Target, an ASCH domain-containing protein (possibly just one domain of it): MILGFRTTHKGRPTGFVEKINSGQKIHTLREDKNQRWRAGRHIEFATGVRTKQYSQFKNDTCKSTQRVFMSMGQVRLEISIDDTYLYPPDIKELAINDGFDTVEDFYNWFVPLVQEAEKDGKHGLPLRLIHWTDKRY

Starting binder, an 82-residue minibinder: MKKMTVNVIVKETEIDGKEILYLTVFVRPEDKYYKEQFKIDVTDKSSKEKLKLIKKIAKEVAKEFKKENGKDFKFYWKFYIQ

Here is the predicted structure of the unmutated complex.
């Protein structure tokens, strides 16, 4: 299965290709309503998906998945993994391992998506955490 | 019986001389997510009174969820202090 990665976000480089290849970025968060991601799935890492600049840069295997749920809290973005609510240090660990340089960059990526999901009458944004290493939270 | 995790997230803070309780209750079936959020003035309430209030609110949220979904659930309660 193809995992596409953006090389820019809001006019800034993401660095995701380099971070994936160096082992700094060890997972990704995707909507997966049809539950297509599971242990054993082949991963084709690519940029420029659906463009003439399509480029594969890595192959790996999905080691595991976890459920992530994000919602707008009264004082901050609230995040849980499976049945466990994350405190701020845990959110920082998740963000860094997901290839963000700071928690602020992580929030700038996900807060708009969560806000949009909540406008549609939903209580938050469910995501699949896709692991290609043995890390689990 | 379907497993139901209920996460109760509590933060207390002081605003303008009042003690404010921020309470978020998540009811988490695997394929559905339901939340209720509360902002409560708990000035001059004892720790025992606050705990009773938190438990009362969390139970009412779970009860409303059951009424709307019409299923038997085994509840697993998790409490988080900010």
């Amino acid at each position: 299965m193809i995992l596409g990665f953006r090389t820019t976000h809001k006019g800034r480089p993401t660095g995701f290709v380099e971070k994936i290849n160096s082992g700094q970025k060890i997972h990704t968060l995707r909507e997966d309503k049809n539950q297509r991601w599971r242990a054993g799935r082949h991963i084709e890492f690519a940029t420029g998906v659906r463009t003439k600049q399509y480029s594969q840069f890595k192959n790996d295997t999905c080691k595991s998945t976890q459920r992530v749920f994000m919602s707008m809290g009264q004082v901050r973005l609230e995040i849980s993994i499976d049945d466990t609510y994350l405190y701020p240090p845990d959110i920082k660990e998740l963000a860094i391992n997901d290839g963000f340089d700071t928690v602020e960059d992580f929030y700038n990526w996900f807060v708009p998506l969560v806000q949009e999901a909540e406008k549609d009458g939903k209580h938050g944004l469910p995501l699949r955490l896709i692991h290609w290493t043995d890390k689990r939270y | 019986m379907k497993k139901m995790t209920v996460n109760v997230i509590v933060k207390e803070t002081e605003i303008d001389g009042k003690e404010i309780l921020y309470l978020t209750v998540f009811v988490r079936p695997e394929d559905k997510y339901y939340k209720e959020q509360f902002k409560i003035d708990v000035t001059d309430k004892s720790s025992k009174e606050k705990l009773k209030l938190i438990k009362k609110i969390a139970k009412e949220v779970a009860k409303e969820f059951k009424k709307e979904n019409g299923k038997d659930f085994k509840f697993y309660w998790k409490f988080y202090i900010q």

The site lies mainly on the target's strands and loops. It offers aromatic surfaces at Phe69, Tyr85 and Tyr87, a loop through Gln74 and Val75, and acidic groups at Asp83 and Glu118. The binder meets it with four strands. All structures and outcomes here come from computation, and none has been measured.

## Positions 5, 9 and 27

Is the combination of T5V, I9V and V27I predicted to help or hurt? Neither. Binder Val5 rests against target Asp83 as threonine did, and the shorter Val9 still reaches target Tyr85. Binder position 27 has no lasting contact either way. These conservative replacements preserve the packing, and the starting design stays.

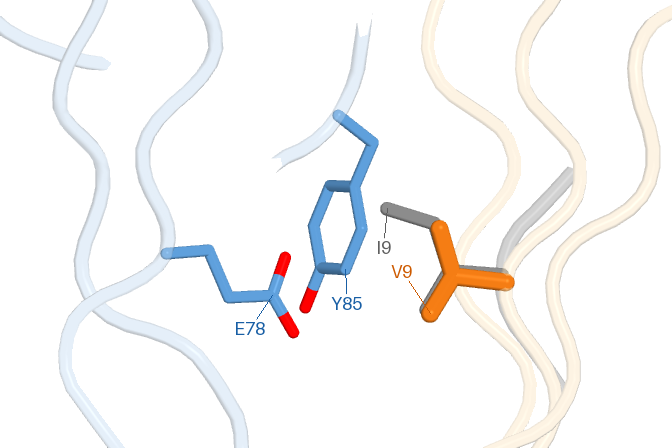
I9V beside target Glu78 and Tyr85, with the old side chain gray, the new one orange and target residues blue. Dashes in these pictures mark polar contacts in a single prediction; the text counts only contacts that most of the models share.

## Positions 22, 30 and 37

What is the expected binding outcome of Y22L, E30G and Q37V? Probably greatly diminished binding. Beforehand, binder Tyr22 lies against target Gln74 and Val75, Glu30 grazes target Arg67, and Gln37 hydrogen-bonds to the target's Met72 backbone. Valine's side chain cannot make that bond, a possible cause, but the mutant has no reliable placement to inspect.

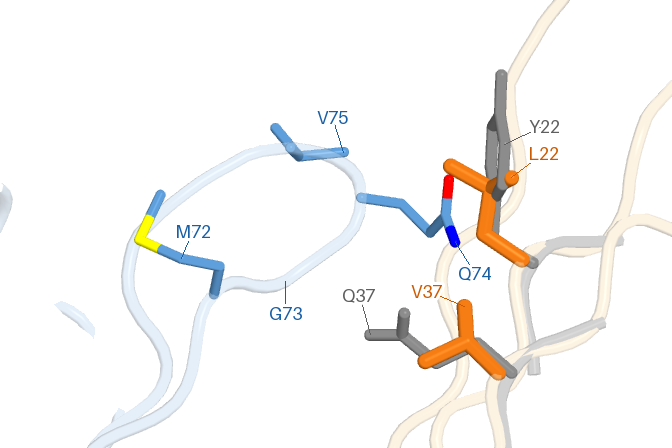
Y22L and Q37V with target Met72, Gly73, Gln74 and Val75.

## Positions 9, 28 and 81

Is predicted binding worse or better with I9F, R28S and I81W? Much worse, with no dependable bound arrangement. Serine probably lacks the reach that lets binder Arg28 touch target Phe69 and hydrogen-bond to target Ser80. The two new rings may also crowd the area around target Tyr85 and Tyr87.

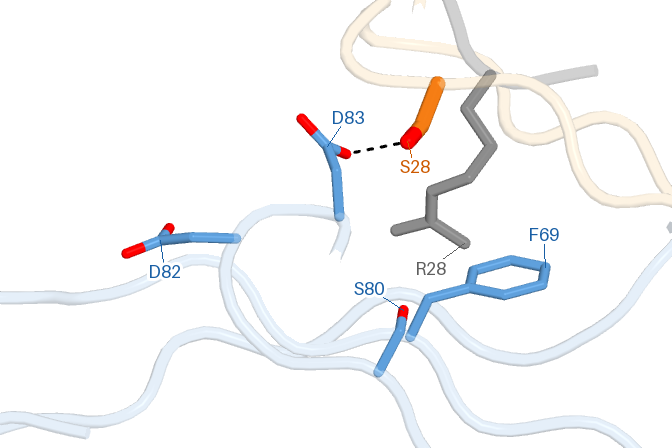
R28S with target Phe69, Ser80, Asp82 and Asp83.

## Positions 26, 33 and 37

Could F26K, Y33F and Q37A weaken the interaction? Yes, they likely weaken it severely, and the modelled position of the binder becomes uncertain. Binder Phe26 and Tyr33 both cover target Phe69 in the starting design, so putting a charged lysine on that nonpolar patch may be costly. The mutant also loses the Tyr33 hydroxyl and Gln37 amide, so the blame cannot be assigned.

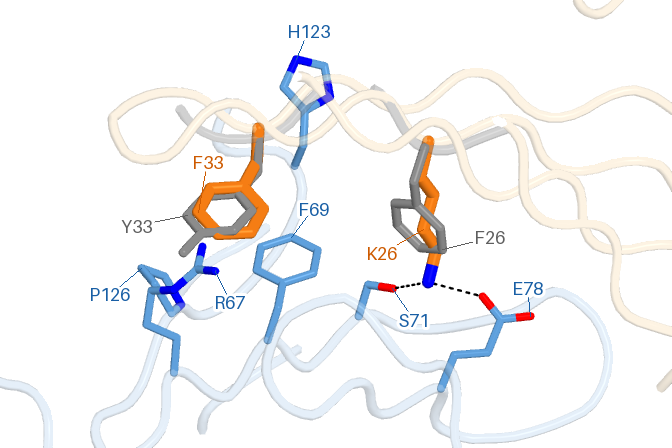
Y33F and F26K with target Arg67, Phe69, Ser71 and Pro126.

## Positions 5, 11 and 82

Can I order T5V, K11Y and Q82N without worrying about losing binding? Going by the prediction, yes: binding should improve. Binder Tyr11 takes over lysine's contact with target Val75, offering a ring to a nonpolar neighbor. Binder Asn82 trades glutamine's contacts with target Tyr85 for a hydrogen bond to target Arg76 and packing against Tyr87. Binder Val5 loses steady contact with target Asp83, while Thr24 gains a hydrogen bond to target Glu78. This mutant becomes the best design so far.

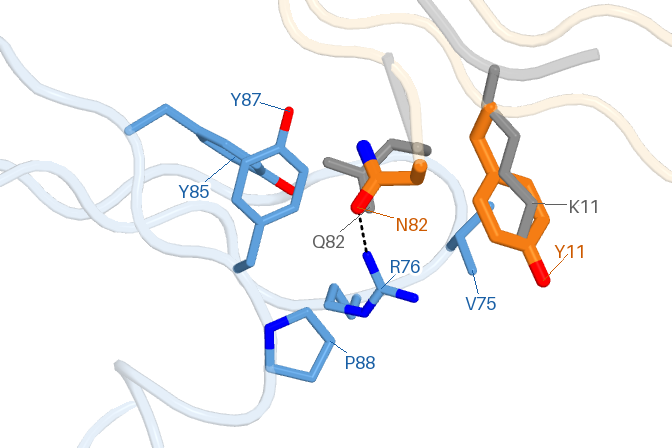
Q82N and K11Y with target Val75, Arg76, Tyr85 and Tyr87.

## Positions 76 and 81

Are Y76I and I81Y predicted to help or hurt? They help, and both are kept. Binder position 76 makes no steady target contact, and Tyr81 keeps isoleucine's backbone hydrogen bond to target Tyr87. The contacts leave the gain unexplained.

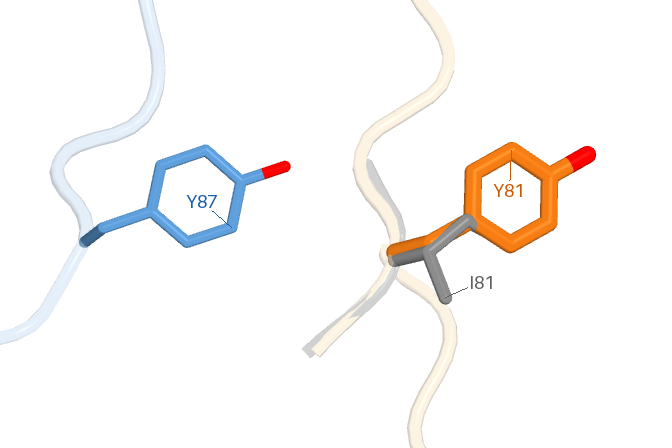
I81Y beside target Tyr87.

## Positions 9 and 81

What is the expected binding outcome of I9V and Y81W? Probably diminished binding. Binder Ile9 now touches target Glu78 and Tyr85, whereas valine reaches only Tyr85, and binder Thr24 also lets go of Glu78. Binder Trp81 keeps the backbone bond to target Tyr87. Since I9V appeared in a neutral mutant earlier, the bulky tryptophan is a suspect, though an unproven one.

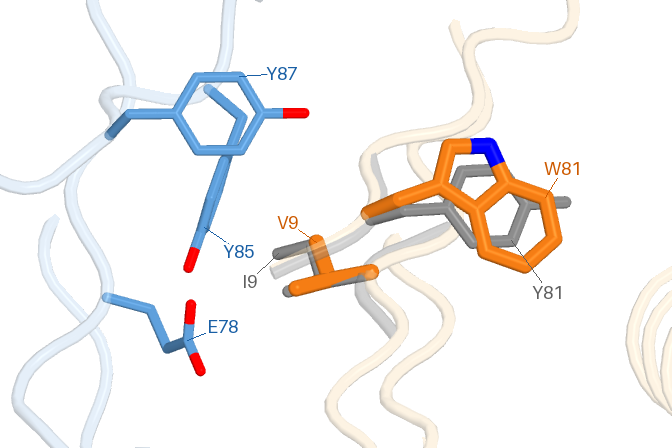
I9V and Y81W with target Glu78, Tyr85 and Tyr87.

## Positions 28, 34 and 81

Is predicted binding worse or better with R28T, Y34L and Y81F? Worse. Binder Arg28 has a salt bridge to target Asp83, despite sitting near the like-charged target Arg67; threonine merely brushes Asp83. Binder Leu34 hardly reaches target His123, where tyrosine packed, and binder Phe26 and Lys35 lose target Ser71. Binder Phe81 retains its backbone bond. Lost reach and charge pairing plausibly account for the drop.

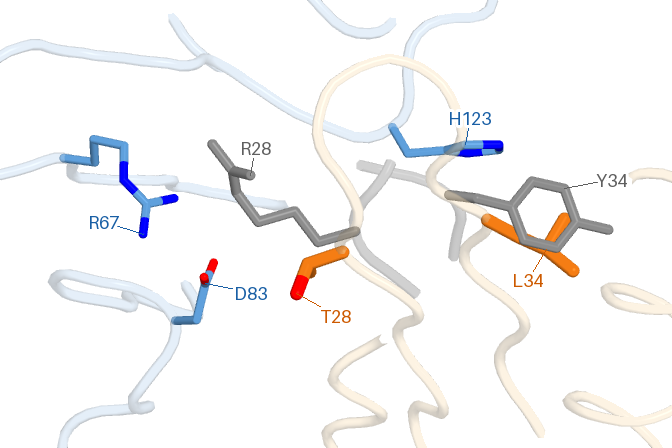
R28T and Y34L with target Arg67, Asp83 and His123.

## Positions 7, 22 and 30

Could N7I, Y22L and E30G weaken the interaction? Unlikely; they are predicted to strengthen it, and all three carry forward. Binder Ile7 packs against target Asp83, where asparagine bonded to the backbone. Binder Leu22 keeps target Gln74 but gives up Val75, and position 30 has no steady contact. The hydrogen bond to target Glu78 passes from binder Thr24 to Tyr11. Y22L and E30G are tolerable here, which casts suspicion on their earlier companion, Q37V.

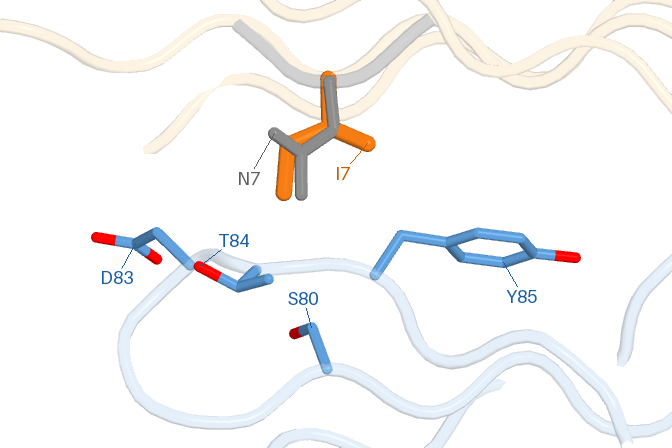
N7I with target Ser80, Asp83, Thr84 and Tyr85.

## Position 64

Can I order E64K without worrying about losing binding? Yes, predicted binding improves, and the replacement is kept. Neither glutamate nor lysine at this position in the binder's helix makes steady contact with the target. Binder Tyr11 gains packing against target Glu78, but the contacts do not show how the charge reversal helps.

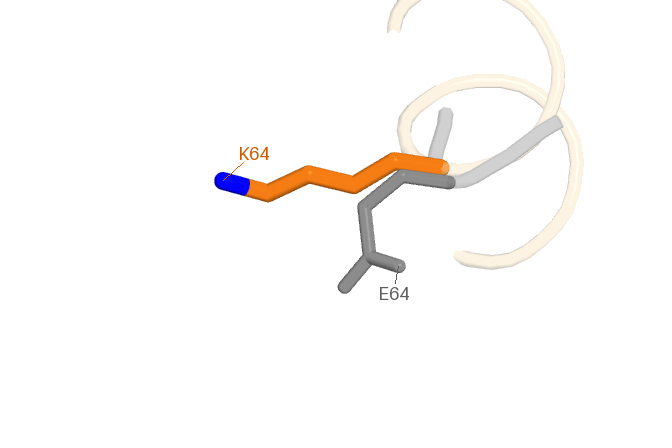
E64K, with no target residue near enough to draw.

## Positions 23, 33 and 82

Are L23Y, Y33M and N82T predicted to help or hurt? They hurt badly. Binder Tyr33 spans target Arg67, Phe69 and Pro126, while methionine holds only Phe69. Binder Thr82 still touches target Tyr87 but loses the hydrogen bond to Arg76, and binder Arg28 stops packing against target Asp83. Binder position 23 keeps its backbone bond to target Gln74. The missing ring and amide are both plausible causes.

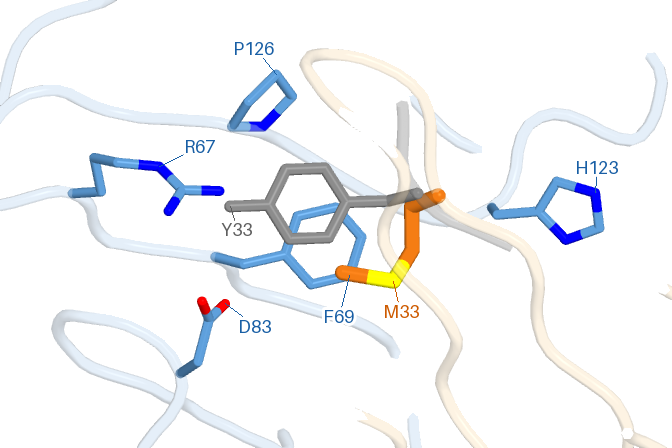
Y33M with target Arg67, Phe69 and Pro126.

## Positions 9, 22 and 33

What is the expected binding outcome of I9L, L22I and Y33F? Probably much weaker binding. Binder Leu9 and Ile22 keep their predecessors' partners. Binder Phe33 stays on target Phe69 but leaves Arg67 and Pro126 for His123 and Gly124. Binder Tyr11 loses hydrogen bonds to target Arg76 and Glu78, although Gly30 gains a backbone bond to target Arg67. The Tyr33 hydroxyl may help seat the ring, but Y33F is never tested alone.

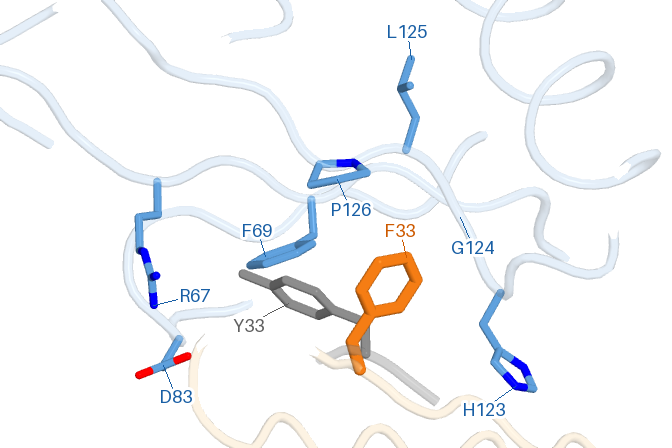
Y33F with target Arg67, Phe69, His123, Gly124 and Pro126.

## Positions 9, 29 and 48

Is predicted binding worse or better with I9V, P29I and K48E? Better, making this mutant the best design so far. Binder Val9 keeps target Tyr85 and gives up Glu78, and positions 29 and 48 have no steady target contact. Binder Asp31 gains a hydrogen bond to target Gln35, while Arg28 loses packing against target Asp83. Removing proline may let the strand and adjoining loop settle differently. I9V has now accompanied neutral, worse and better outcomes, so its companions probably matter more.

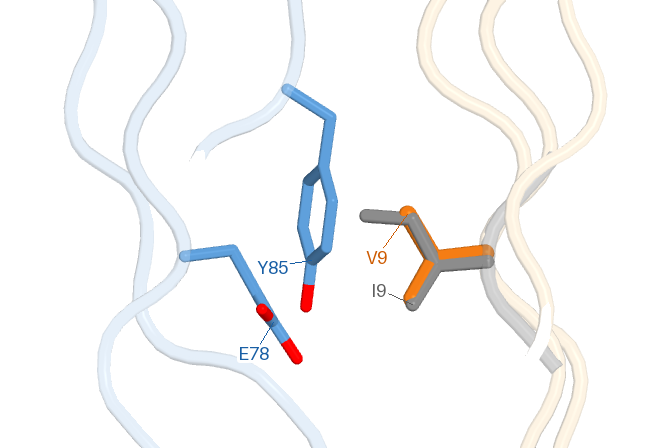
I9V with target Glu78 and Tyr85.

## Positions 19, 34 and 37

Could E19L, Y34F and Q37K weaken the interaction? Unlikely; predicted binding stays similar, and they are not adopted. Binder Phe34 packs against target His123 as tyrosine does, suggesting that the ring suffices. Binder Gln37 now only rests on target Gln74; lysine adds contact with Gly73 and a hydrogen bond to the Met72 backbone, for no net gain. Binder position 19 makes no steady contact.

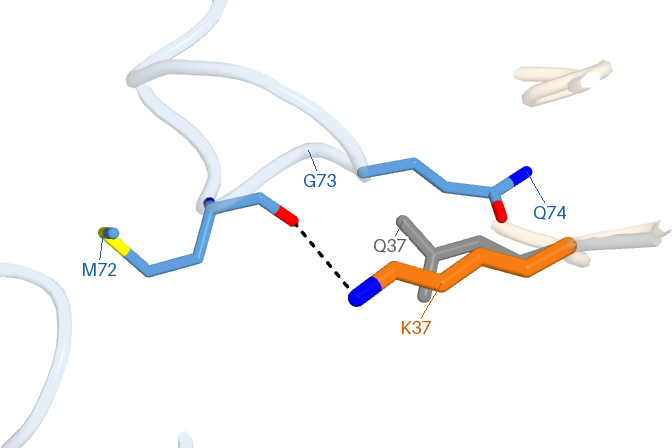
Q37K with target Met72, Gly73 and Gln74.

## Positions 34, 37 and 39

Can I order Y34F, Q37K and K39Q without worrying about losing binding? Yes, as modelled it should hold steady. Binder Phe34 and Lys37 behave as before, and Gln39 hydrogen-bonds to target Gln74, which lysine only skimmed. New polar bonds may do little more than replace bonds to water. The best design so far stays.

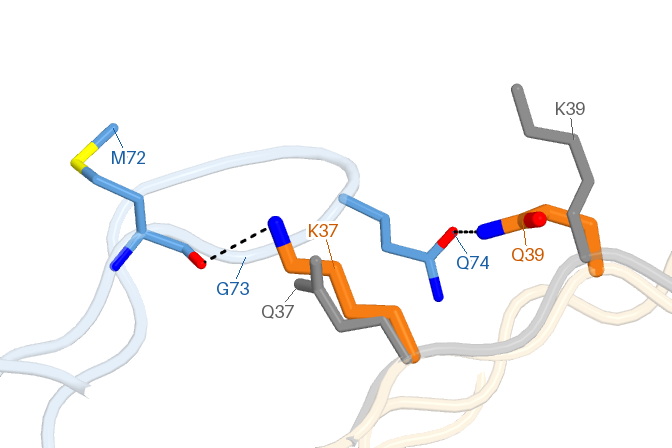
Q37K and K39Q with target Met72, Gly73 and Gln74.

## Positions 34, 37 and 69

Are Y34F, Q37K and N69K predicted to help or hurt? Neither, so they are set aside. Binder Phe34 and Lys37 repeat their contacts, and position 69, in the binder's helix, has no lasting target contact as asparagine or lysine.

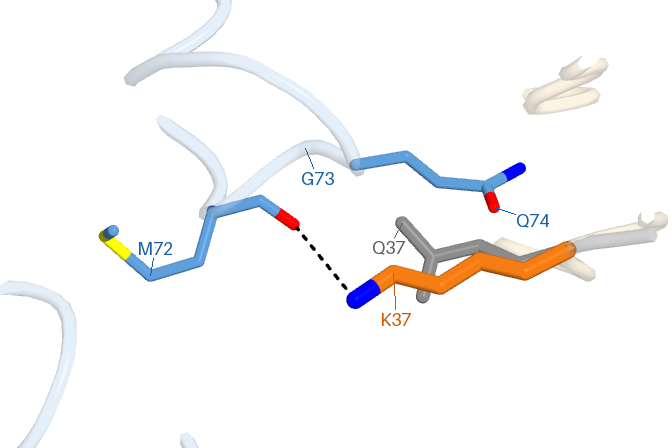
Q37K beside target Met72, Gly73 and Gln74.

## What the target wants

The best design overall is the mutant that added I9V, P29I and K48E. It also carries T5V, K11Y, Q82N, Y76I, I81Y, N7I, Y22L, E30G and E64K. It is predicted to bind far better than the starting design, with a confidently modelled interface.

Final binder: MKKMVVIVVVYETEIDGKEILLLTVFVRIGDKYYKEQFKIDVTDKSSEEKLKLIKKIAKEVAKKFKKENGKDFKFIWKFYYN

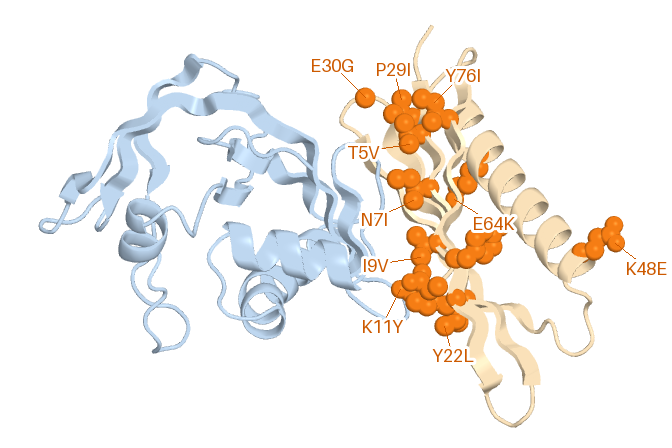
The final complex, with the target pale blue, the binder pale orange and side chains that differ from the start as orange spheres.

The predictions favor aromatic cover: binder Phe26 and Tyr33 over target Phe69, a ring at 34 against target His123, and Tyr80 against target Tyr85 and Tyr87. Tyrosine suits positions 11 and 33, where it both packs and hydrogen-bonds, to target Arg76, Glu78 and Tyr85 from 11 and to target Arg67 from 33. Aliphatic side chains serve at binder positions 5, 7, 9 and 22.

The favored polar contacts pair binder Arg28 with target Asp83, binder Asp31 with target Arg67, binder Lys35 with target Glu118, and binder Asn82 with target Arg76. Backbone bonds run from binder positions 23 and 38 to target Gln74, and from 81 to target Tyr87. Position 37 accepts a long polar side chain, glutamine or lysine, and the predictions favor lysine over glutamate at 64.

They disfavor mutants that replace binder Tyr33, shorten Arg28, or carry lysine at 26, leucine at 34, valine or alanine at 37, phenylalanine or leucine at 9, threonine at 82, or tryptophan or phenylalanine at 81. Each of these came with other replacements, so the predictions advise caution without singling out any one as the cause.